# Shaping an antibody Fv against a RelE/StbE toxin

The starting design is an antibody Fv that sits against a mostly helical face of its target, a type II toxin-antitoxin mRNA interferase toxin of the RelE/StbE family from an Acidobacteriota bacterium.

Target: MEVRWLKRALANLEAEAEYISRDSHAAAQRVVLAIERAVQLLASHPAMGRPGRIEGTRELVVMRTPYIIPYRVREDKVEVLRVFHTEVAAKSVRQNEK

Starting Fv: VH: QVQLQESGPGLVKPSETLSLTCTVSGFPVSPLFLHWVRQAPGKGLEWLGVIYLANTKYYNTPFTSRLTISVDTSKNQFSLKLSSVTAADTAVYYCARTFNFAFDHWGQGTLVTVSS VL: EIVLTQSPDFQSVTPKEKVTITCRASQSVDDELHWYQQKPDQSPKLLIKHASTLQSGIPSRFSGSGSGTDFTLTINSLEAEDAATYYCQQSESDLLTFGQGTKLEIK

This is the structural model for those sequences.
Amino acid sequence: MEVRWLKRALANLEAEAEYISRDSHAAAQRVVLAIERAVQLLASHPAMGRPGRIEGTRELVVMRTPYIIPYRVREDKVEVLRVFHTEVAAKSVRQNEK
Amino acid sequence: QVQLQESGPGLVKPSETLSLTCTVSGFPVSPLFLHWVRQAPGKGLEWLGVIYLANTKYYNTPFTSRLTISVDTSKNQFSLKLSSVTAADTAVYYCARTFNFAFDHWGQGTLVTVSS
Amino acid sequence: EIVLTQSPDFQSVTPKEKVTITCRASQSVDDELHWYQQKPDQSPKLLIKHASTLQSGIPSRFSGSGSGTDFTLTINSLEAEDAATYYCQQSESDLLTFGQGTKLEIK
């Protein structure tokens, strides 16, 4: 099953890497690689994430990082919707409840 | 600051594989969105493909069977291999990076000539 | 594939004049349209990103406008150093494309 990153998810990841790199280039690289590796597992295990707050979506928790990856499964692909830091994910859940 | 520099042979024989390396300095390669763009003499810019996240790749449609882009994180480099070249592949090859999908950093470019 | 068509292909212009270059997309690219300047034997340089945002370090005589399918790069009061080829590029699609280029020469 193919994994496709939506533009917003790519932009989220790019912004997080830039933010982290202000303190540590090595940390930015480690975080990007950890997220990519976790998302790549969705190609073989599309149901491994937990159910998302929005119907039809799921969430992948990236182990040993503060990141959560909302995604959805289509007929022939997994679509990565966002890359959220856990604080941003909590705010998004509250906004969606309104 | 991110700096990009292309290297590789300037002359390649027809039917062989064109191989180029882009050395990235000032920032680690893995977080960057890294592209190859070429320009035939007197012609416009042609996007070849992108690699990001060390292993995620998108190639322009005419090149899907001939193009390989890869990253070497230990050397902080990324590379292009274009197989089965012809005279039509003669161009200046640029490595470049995007941020928010705009090309804000470019290498100096390297001319590759495909000739017997 | 999203085709970008620039107009004109070539223009000979007088210093201090206003110059307008257009880029038309074969389908909507929203604001995902960027402009580059390329001088002979040099790499392209980003001028305008996301239709209208001026890149840091670019003179304010450059501006961009438009959305959807029709975009314009404007050079207000042309300088001799602005003689170059200008390209638009879209990033709405996963397959990036460039316009064919517009060459400006100084009379």

Numbering is sequential along each chain and follows no antibody scheme. Heavy-chain CDR1 reaches from target L10 and E14 to S21, H25, Q29, V32 and L33. Heavy-chain CDR2 meets target W5, L10, L13 and E36, while CDR3 follows the helix from target K7 to E18. The light chain makes polar contacts with target R4 and K7.

All structures and changes in binding here come from prediction, with nothing measured. Each variant is built on, and compared with, the best design so far, called the template.

## Heavy-chain CDR2 and the surface around target L10

Variant 1 combines heavy-chain Y52L and L53R. The original tyrosine rests on target L10, and the original leucine lies against target W5, L13 and E36. The pair is predicted to be strongly deleterious. No reliable bound arrangement emerges, so there are no new contacts to interpret. A charge on a largely nonpolar patch could be costly, as could losing the ring, but the two cannot be separated here.

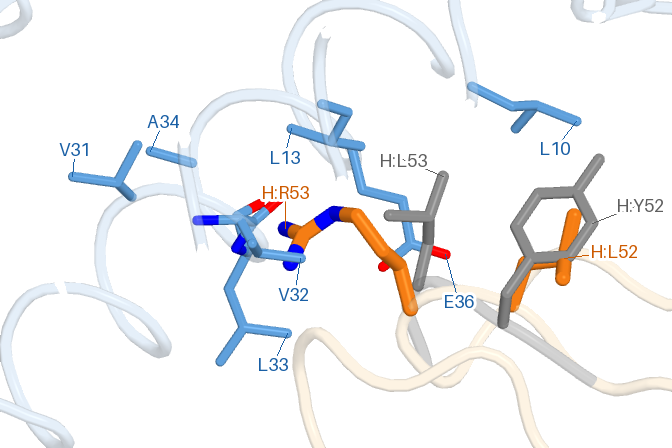
Heavy-chain Y52L and L53R laid onto the template's pose near target L10, L13, V32 and E36, with old side chains gray, new ones orange and target residues blue. These views use one predicted model apiece and draw its polar contacts as dashes; the discussion ignores those that don't recur across predictions.

Variant 2 makes heavy-chain T56I and light-chain L96F. The threonine only grazes target E36, and the leucine has no consistent target contact. The modelled interaction gets stronger, and both edits enter the template. The isoleucine settles against target W5, while the phenylalanine finds no lasting partner. Heavy-chain L53 also trades target E36 for V32. Hydrophobic contact with the tryptophan is a plausible source of the gain, though an indirect light-chain contribution remains possible.

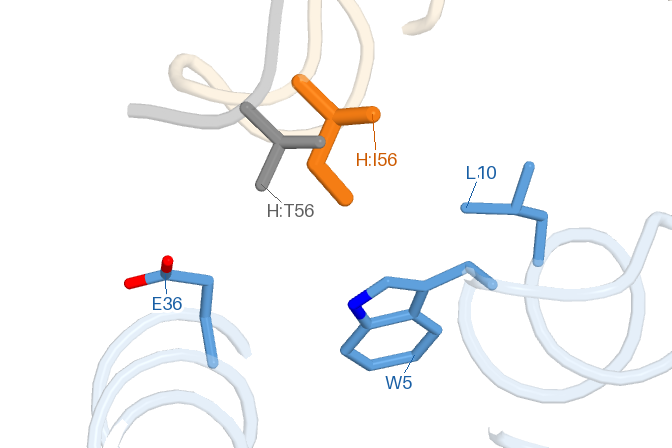
Heavy-chain T56I beside target W5, L10 and E36.

Variant 3 pairs heavy-chain F33D with light-chain E92F. The phenylalanine being replaced covers target L10 and E14, and the glutamate just brushes target K7. This ranks far worse, and the model cannot place the Fv with confidence. Repulsion between the new aspartate and target E14 is a reasonable suspect, although the light-chain edit also removes an acid near a lysine.

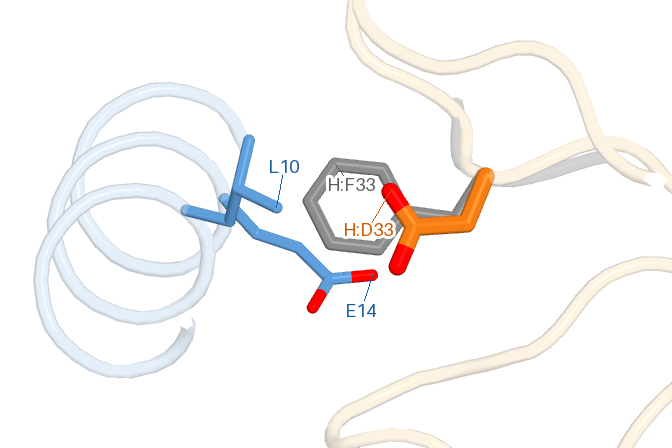
Heavy-chain F33D next to target L10 and E14.

## The heavy-chain loops along the target helices

Variant 4 is the single edit heavy-chain P31L, at a proline touching target A17 and V32. It is predicted to be beneficial and is carried forward. The leucine contacts target A28, Q29 and V32, and elsewhere heavy-chain Y58 gains a hydrogen bond to the backbone of target W5. A longer nonpolar side chain probably fills the space against this helix more completely.

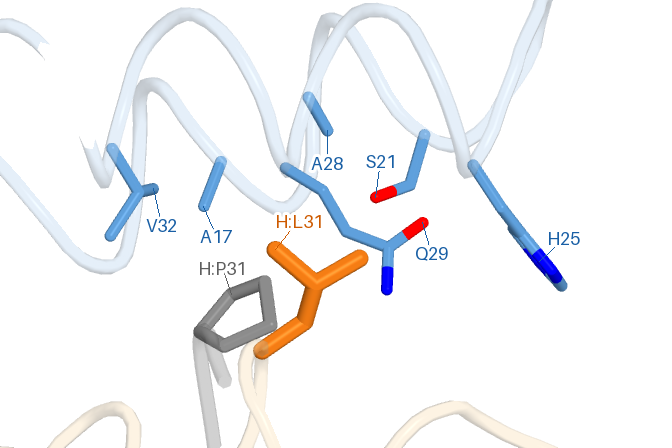
Heavy-chain P31L among target A17, A28, Q29 and V32.

Variant 5 combines the reversal heavy-chain L31P with heavy-chain F99Y. The leucine sits on target A28, Q29 and V32, and the phenylalanine on target E14 and E18. The predicted effect is negative. Proline returns to target A17 and V32, while tyrosine keeps the ring's contacts and adds a hydrogen bond to target E18. Given variant 4, losing the leucine is the likely cost, and the new bond does not make up for it.

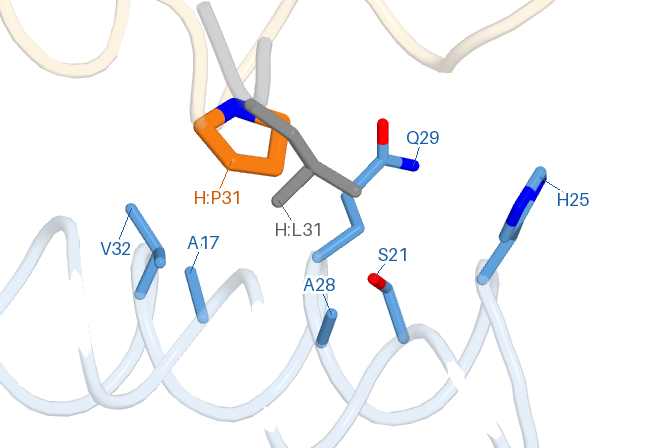
Heavy-chain L31P facing target A17, A28, Q29 and V32.

Variant 6 makes only heavy-chain Y52K, replacing the ring on target L10. The modelled interaction gets much weaker. Lysine still reaches that leucine, but the hydrogen bond from heavy-chain Y58 to target W5 disappears. These contacts hardly explain so large a drop. Perhaps a thin, flexible chain with a charged tip covers the leucine less well than a flat group does.

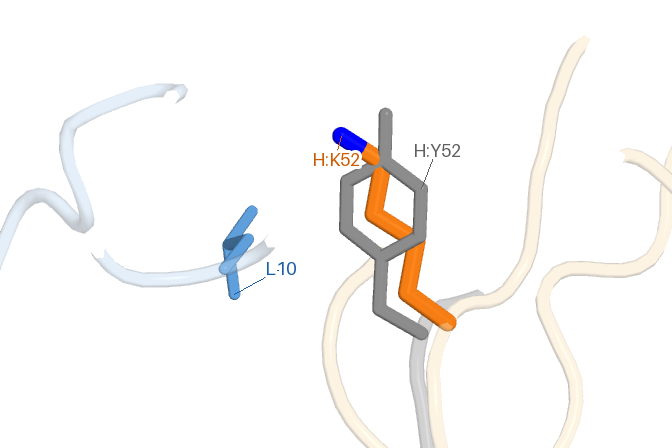
Heavy-chain Y52K against target L10.

Variant 7 carries heavy-chain P28H and L31A. The proline lies against target H25 and Q29, and the leucine against target A28, Q29 and V32. The predicted effect is strongly negative. Histidine retains only target Q29, alanine scarcely reaches target A17 and V32, and heavy-chain S30 loses a hydrogen bond to target Q29. The loop appears to lose its close fit to the helix, and either edit could contribute.

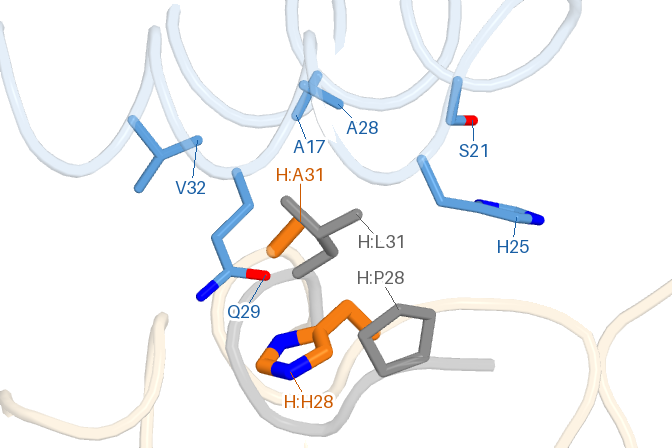
Heavy-chain P28H and L31A with target A17, H25, A28, Q29 and V32.

Variant 8 introduces heavy-chain Y52R and Y58E. The first tyrosine contacts target L10, and the second bonds to the backbone of target W5. The pair is predicted to be neutral, so the template stays. Arginine keeps the leucine contact, glutamate has no stable partner, and heavy-chain F101 picks up target L10. Arginine's flat guanidinium may replace a ring better than lysine does, or the glutamate may offset a loss.

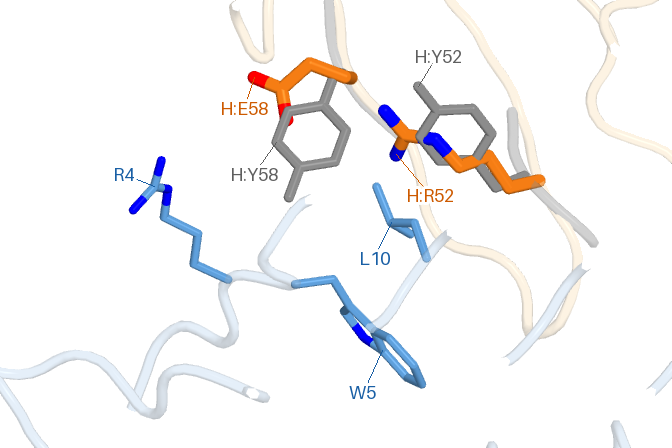
Heavy-chain Y52R and Y58E near target R4, W5 and L10.

## Heavy-chain CDR3 and the target glutamates

Variant 9 makes heavy-chain G26S and F99N. The glycine is at the fringe of target H25, and the phenylalanine lies across target E14 and E18. It ranks about level with the template and is not kept. Serine makes no persistent contact, while asparagine hydrogen-bonds to both glutamates. Polar bonding seems to be a fair exchange for the ring's packing.

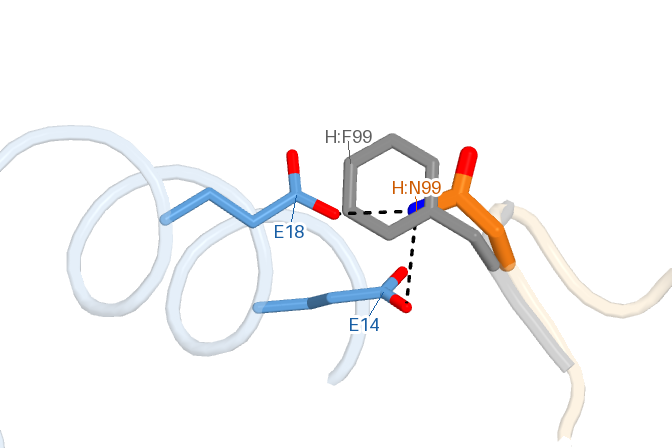
Heavy-chain F99N beside target E14 and E18.

Variant 10 combines heavy-chain Y52L and F99N, replacing the ring on target L10 and the ring on target E14 and E18. The modelled interaction gets weaker. Leucine still touches target L10, and asparagine now bonds only to target E18. Because the asparagine is tolerated in variant 9, suspicion falls on heavy-chain Y52L, suggesting that hydrophobicity alone does not replace the tyrosine.

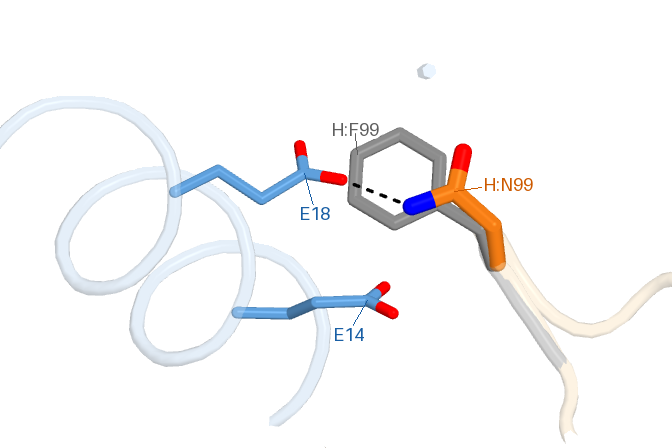
Heavy-chain F99N in variant 10, with target E14 and E18.

Variant 11 pairs heavy-chain G26S with heavy-chain N100D. The glycine skims target H25, and the asparagine uses its backbone to hydrogen-bond to target E14. The predicted effect is neutral, leaving the template unchanged. Serine stays marginal and aspartate keeps the backbone bond, which may be why the swap is tolerated. The bond from heavy-chain Y58 to target W5 is lost without evident cost, making it a poor explanation for variant 6.

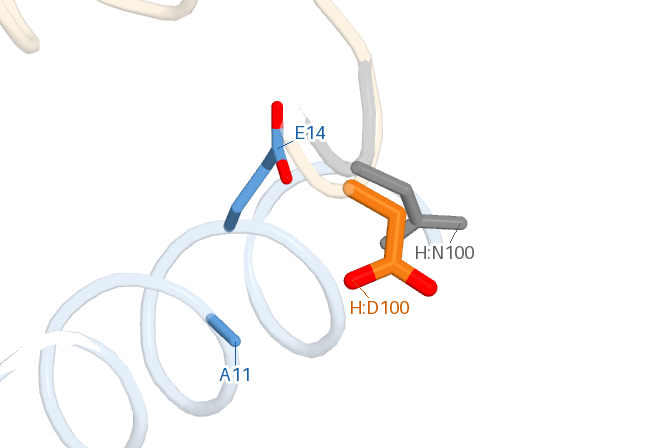
Heavy-chain N100D near target A11 and E14.

Variant 12 isolates heavy-chain F99N, again removing the ring from target E14 and E18. The edit is predicted to be neutral and is not adopted. Asparagine hydrogen-bonds to both carboxylates. This supports an even trade between packing and polar contact, perhaps because the new bonds must displace bonds to water. It also strengthens the case against heavy-chain Y52L in variant 10.

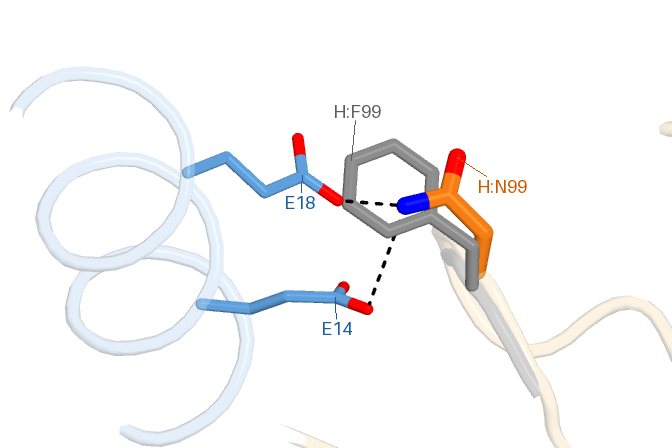
Heavy-chain F99N as a single edit, with target E14 and E18.

## The interface rim, from heavy chain to light chain

Variant 13 makes heavy-chain S30V and I56F. The serine hydrogen-bonds to target Q29, and the isoleucine leans on target W5. This ranks worse. Valine touches target Q29 without the bond, and phenylalanine stays on target W5, but heavy-chain L53 loses target V32 and heavy-chain Y58 loses its hydrogen bond. The missing hydroxyl could be responsible, or the larger ring could be displacing CDR2.

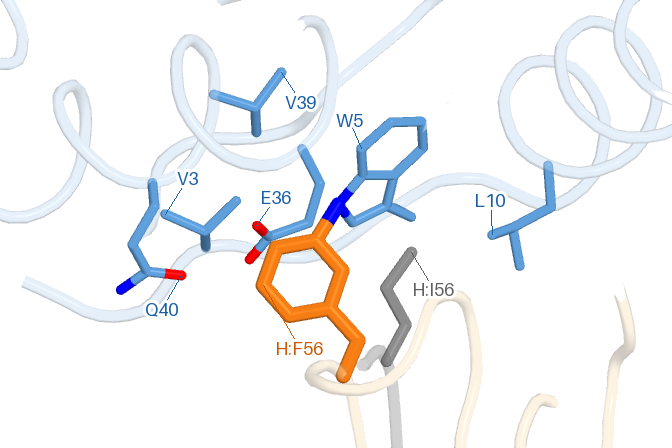
Heavy-chain I56F among target W5, L10, E36 and V39.

Variant 14 carries light-chain E32D and S91W. Both original residues engage target K7, the glutamate through packing and a salt bridge, the serine through a backbone hydrogen bond. The pair is predicted to be deleterious. Aspartate keeps the bridge without the packing, and tryptophan contacts target K7 and L10 without the backbone bond. Although light-chain E92 gains a bridge to target K7, bulk may be a poor substitute for the original polar fit.

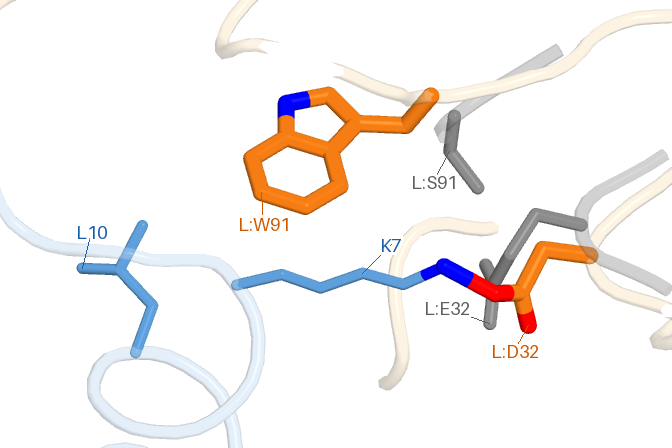
Light-chain E32D and S91W around target K7 and L10.

Variant 15 introduces light-chain E92R and S93I. The glutamate has only glancing contact with target K7, and the serine has no regular partner. The modelled interaction gets weaker. Neither replacement engages the target any further, but light-chain D94 loses its salt bridge to target R4, and light-chain E32 loses its packing against target K7. Positive charge may be unwelcome beside these basic residues, or the isoleucine may alter the loop.

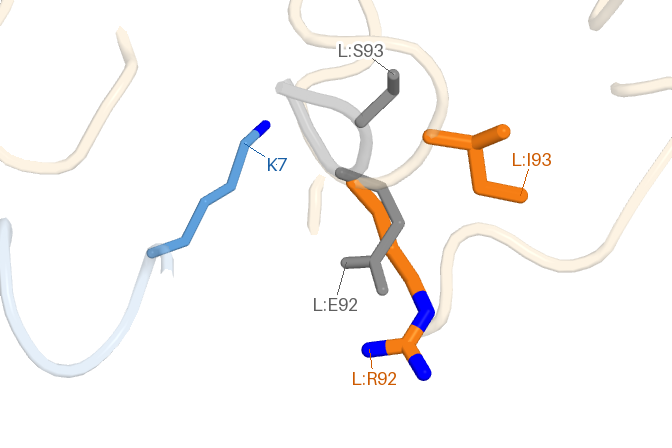
Light-chain E92R and S93I near target K7.

## The heavy chain over target L10, L13 and E14

Variant 16 combines heavy-chain F33T and Y58E. The phenylalanine covers target L10 and E14, and the tyrosine bonds to the backbone of target W5. The predicted effect is positive, and both edits join the template. Threonine hydrogen-bonds to target E14, while glutamate makes no sustained contact. Heavy-chain A54 gains target W5 and E36, and light-chain E32 lets go of target K7. A small hydrogen-bond donor plausibly suits target E14 where the aspartate of variant 3 would repel it, but neither edit is tested alone.

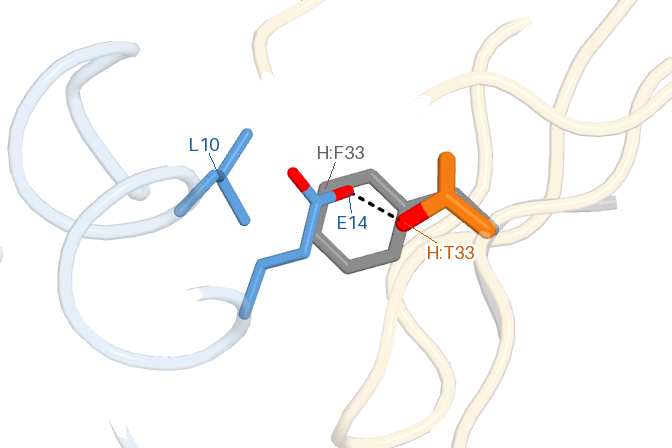
Heavy-chain F33T beside target L10 and E14.

Variant 17 makes heavy-chain Y52Q and L53N. The tyrosine rests on target L10, and the leucine spans target L13 and V32. This ranks far worse. Glutamine still touches target L10 and bonds to its backbone, but asparagine keeps only target V32, and heavy-chain A54 loses its new contacts. Amides probably cover this hydrophobic patch too poorly for an added hydrogen bond to compensate.

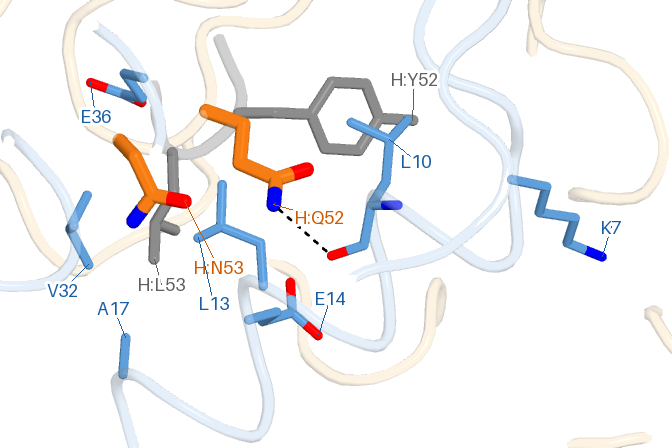
Heavy-chain Y52Q and L53N with target L10, L13 and V32.

## The complete interface

The best design is variant 16, which ranks far better than the start in predicted binding. It carries heavy-chain P31L, F33T, T56I and Y58E, plus light-chain L96F, and its interface is modelled with confidence.

Final Fv: VH: QVQLQESGPGLVKPSETLSLTCTVSGFPVSLLTLHWVRQAPGKGLEWLGVIYLANIKEYNTPFTSRLTISVDTSKNQFSLKLSSVTAADTAVYYCARTFNFAFDHWGQGTLVTVSS VL: EIVLTQSPDFQSVTPKEKVTITCRASQSVDDELHWYQQKPDQSPKLLIKHASTLQSGIPSRFSGSGSGTDFTLTINSLEAEDAATYYCQQSESDLFTFGQGTKLEIK

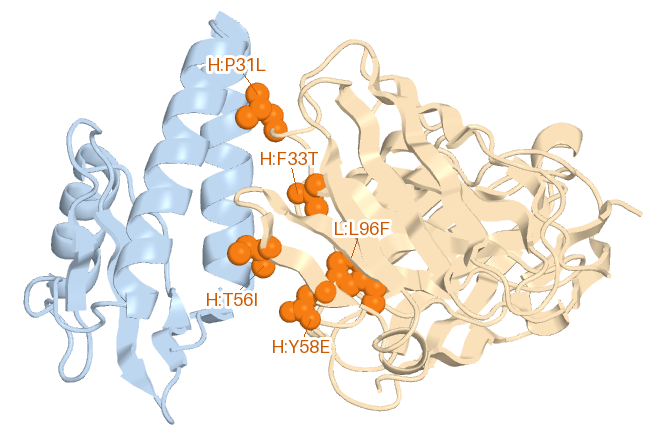
The whole final complex, with the target pale blue, the Fv pale orange and side chains that differ from the start as orange spheres.

The predictions favor well-fitted nonpolar cover for target W5, L10, L13, A28 and V32. Leucine at heavy-chain 31 has the clearest support, because its benefit appears in a single edit. Heavy-chain Y52 and L53 are best retained, and isoleucine suits heavy-chain 56, although the evidence at 53 and 56 comes only from paired edits. Heavy-chain P28 and S30 complete the fit around target Q29.

At target E14 and E18, the predictions accept uncharged hydrogen-bond donors. Threonine at heavy-chain 33 is favored together with glutamate at heavy-chain 58, and heavy-chain 99 does about equally well with phenylalanine or asparagine. Near target R4 and K7, the preferred light-chain CDR3 keeps its small S91 and its acidic E92 and D94.

The predictions argue against lysine at heavy-chain 52. Less certainly, since these edits come in pairs, they disfavor leucine or glutamine there, polar residues at heavy-chain 53, alanine at heavy-chain 31, an acid at heavy-chain 33, and added bulk or positive charge at light-chain 91 to 93.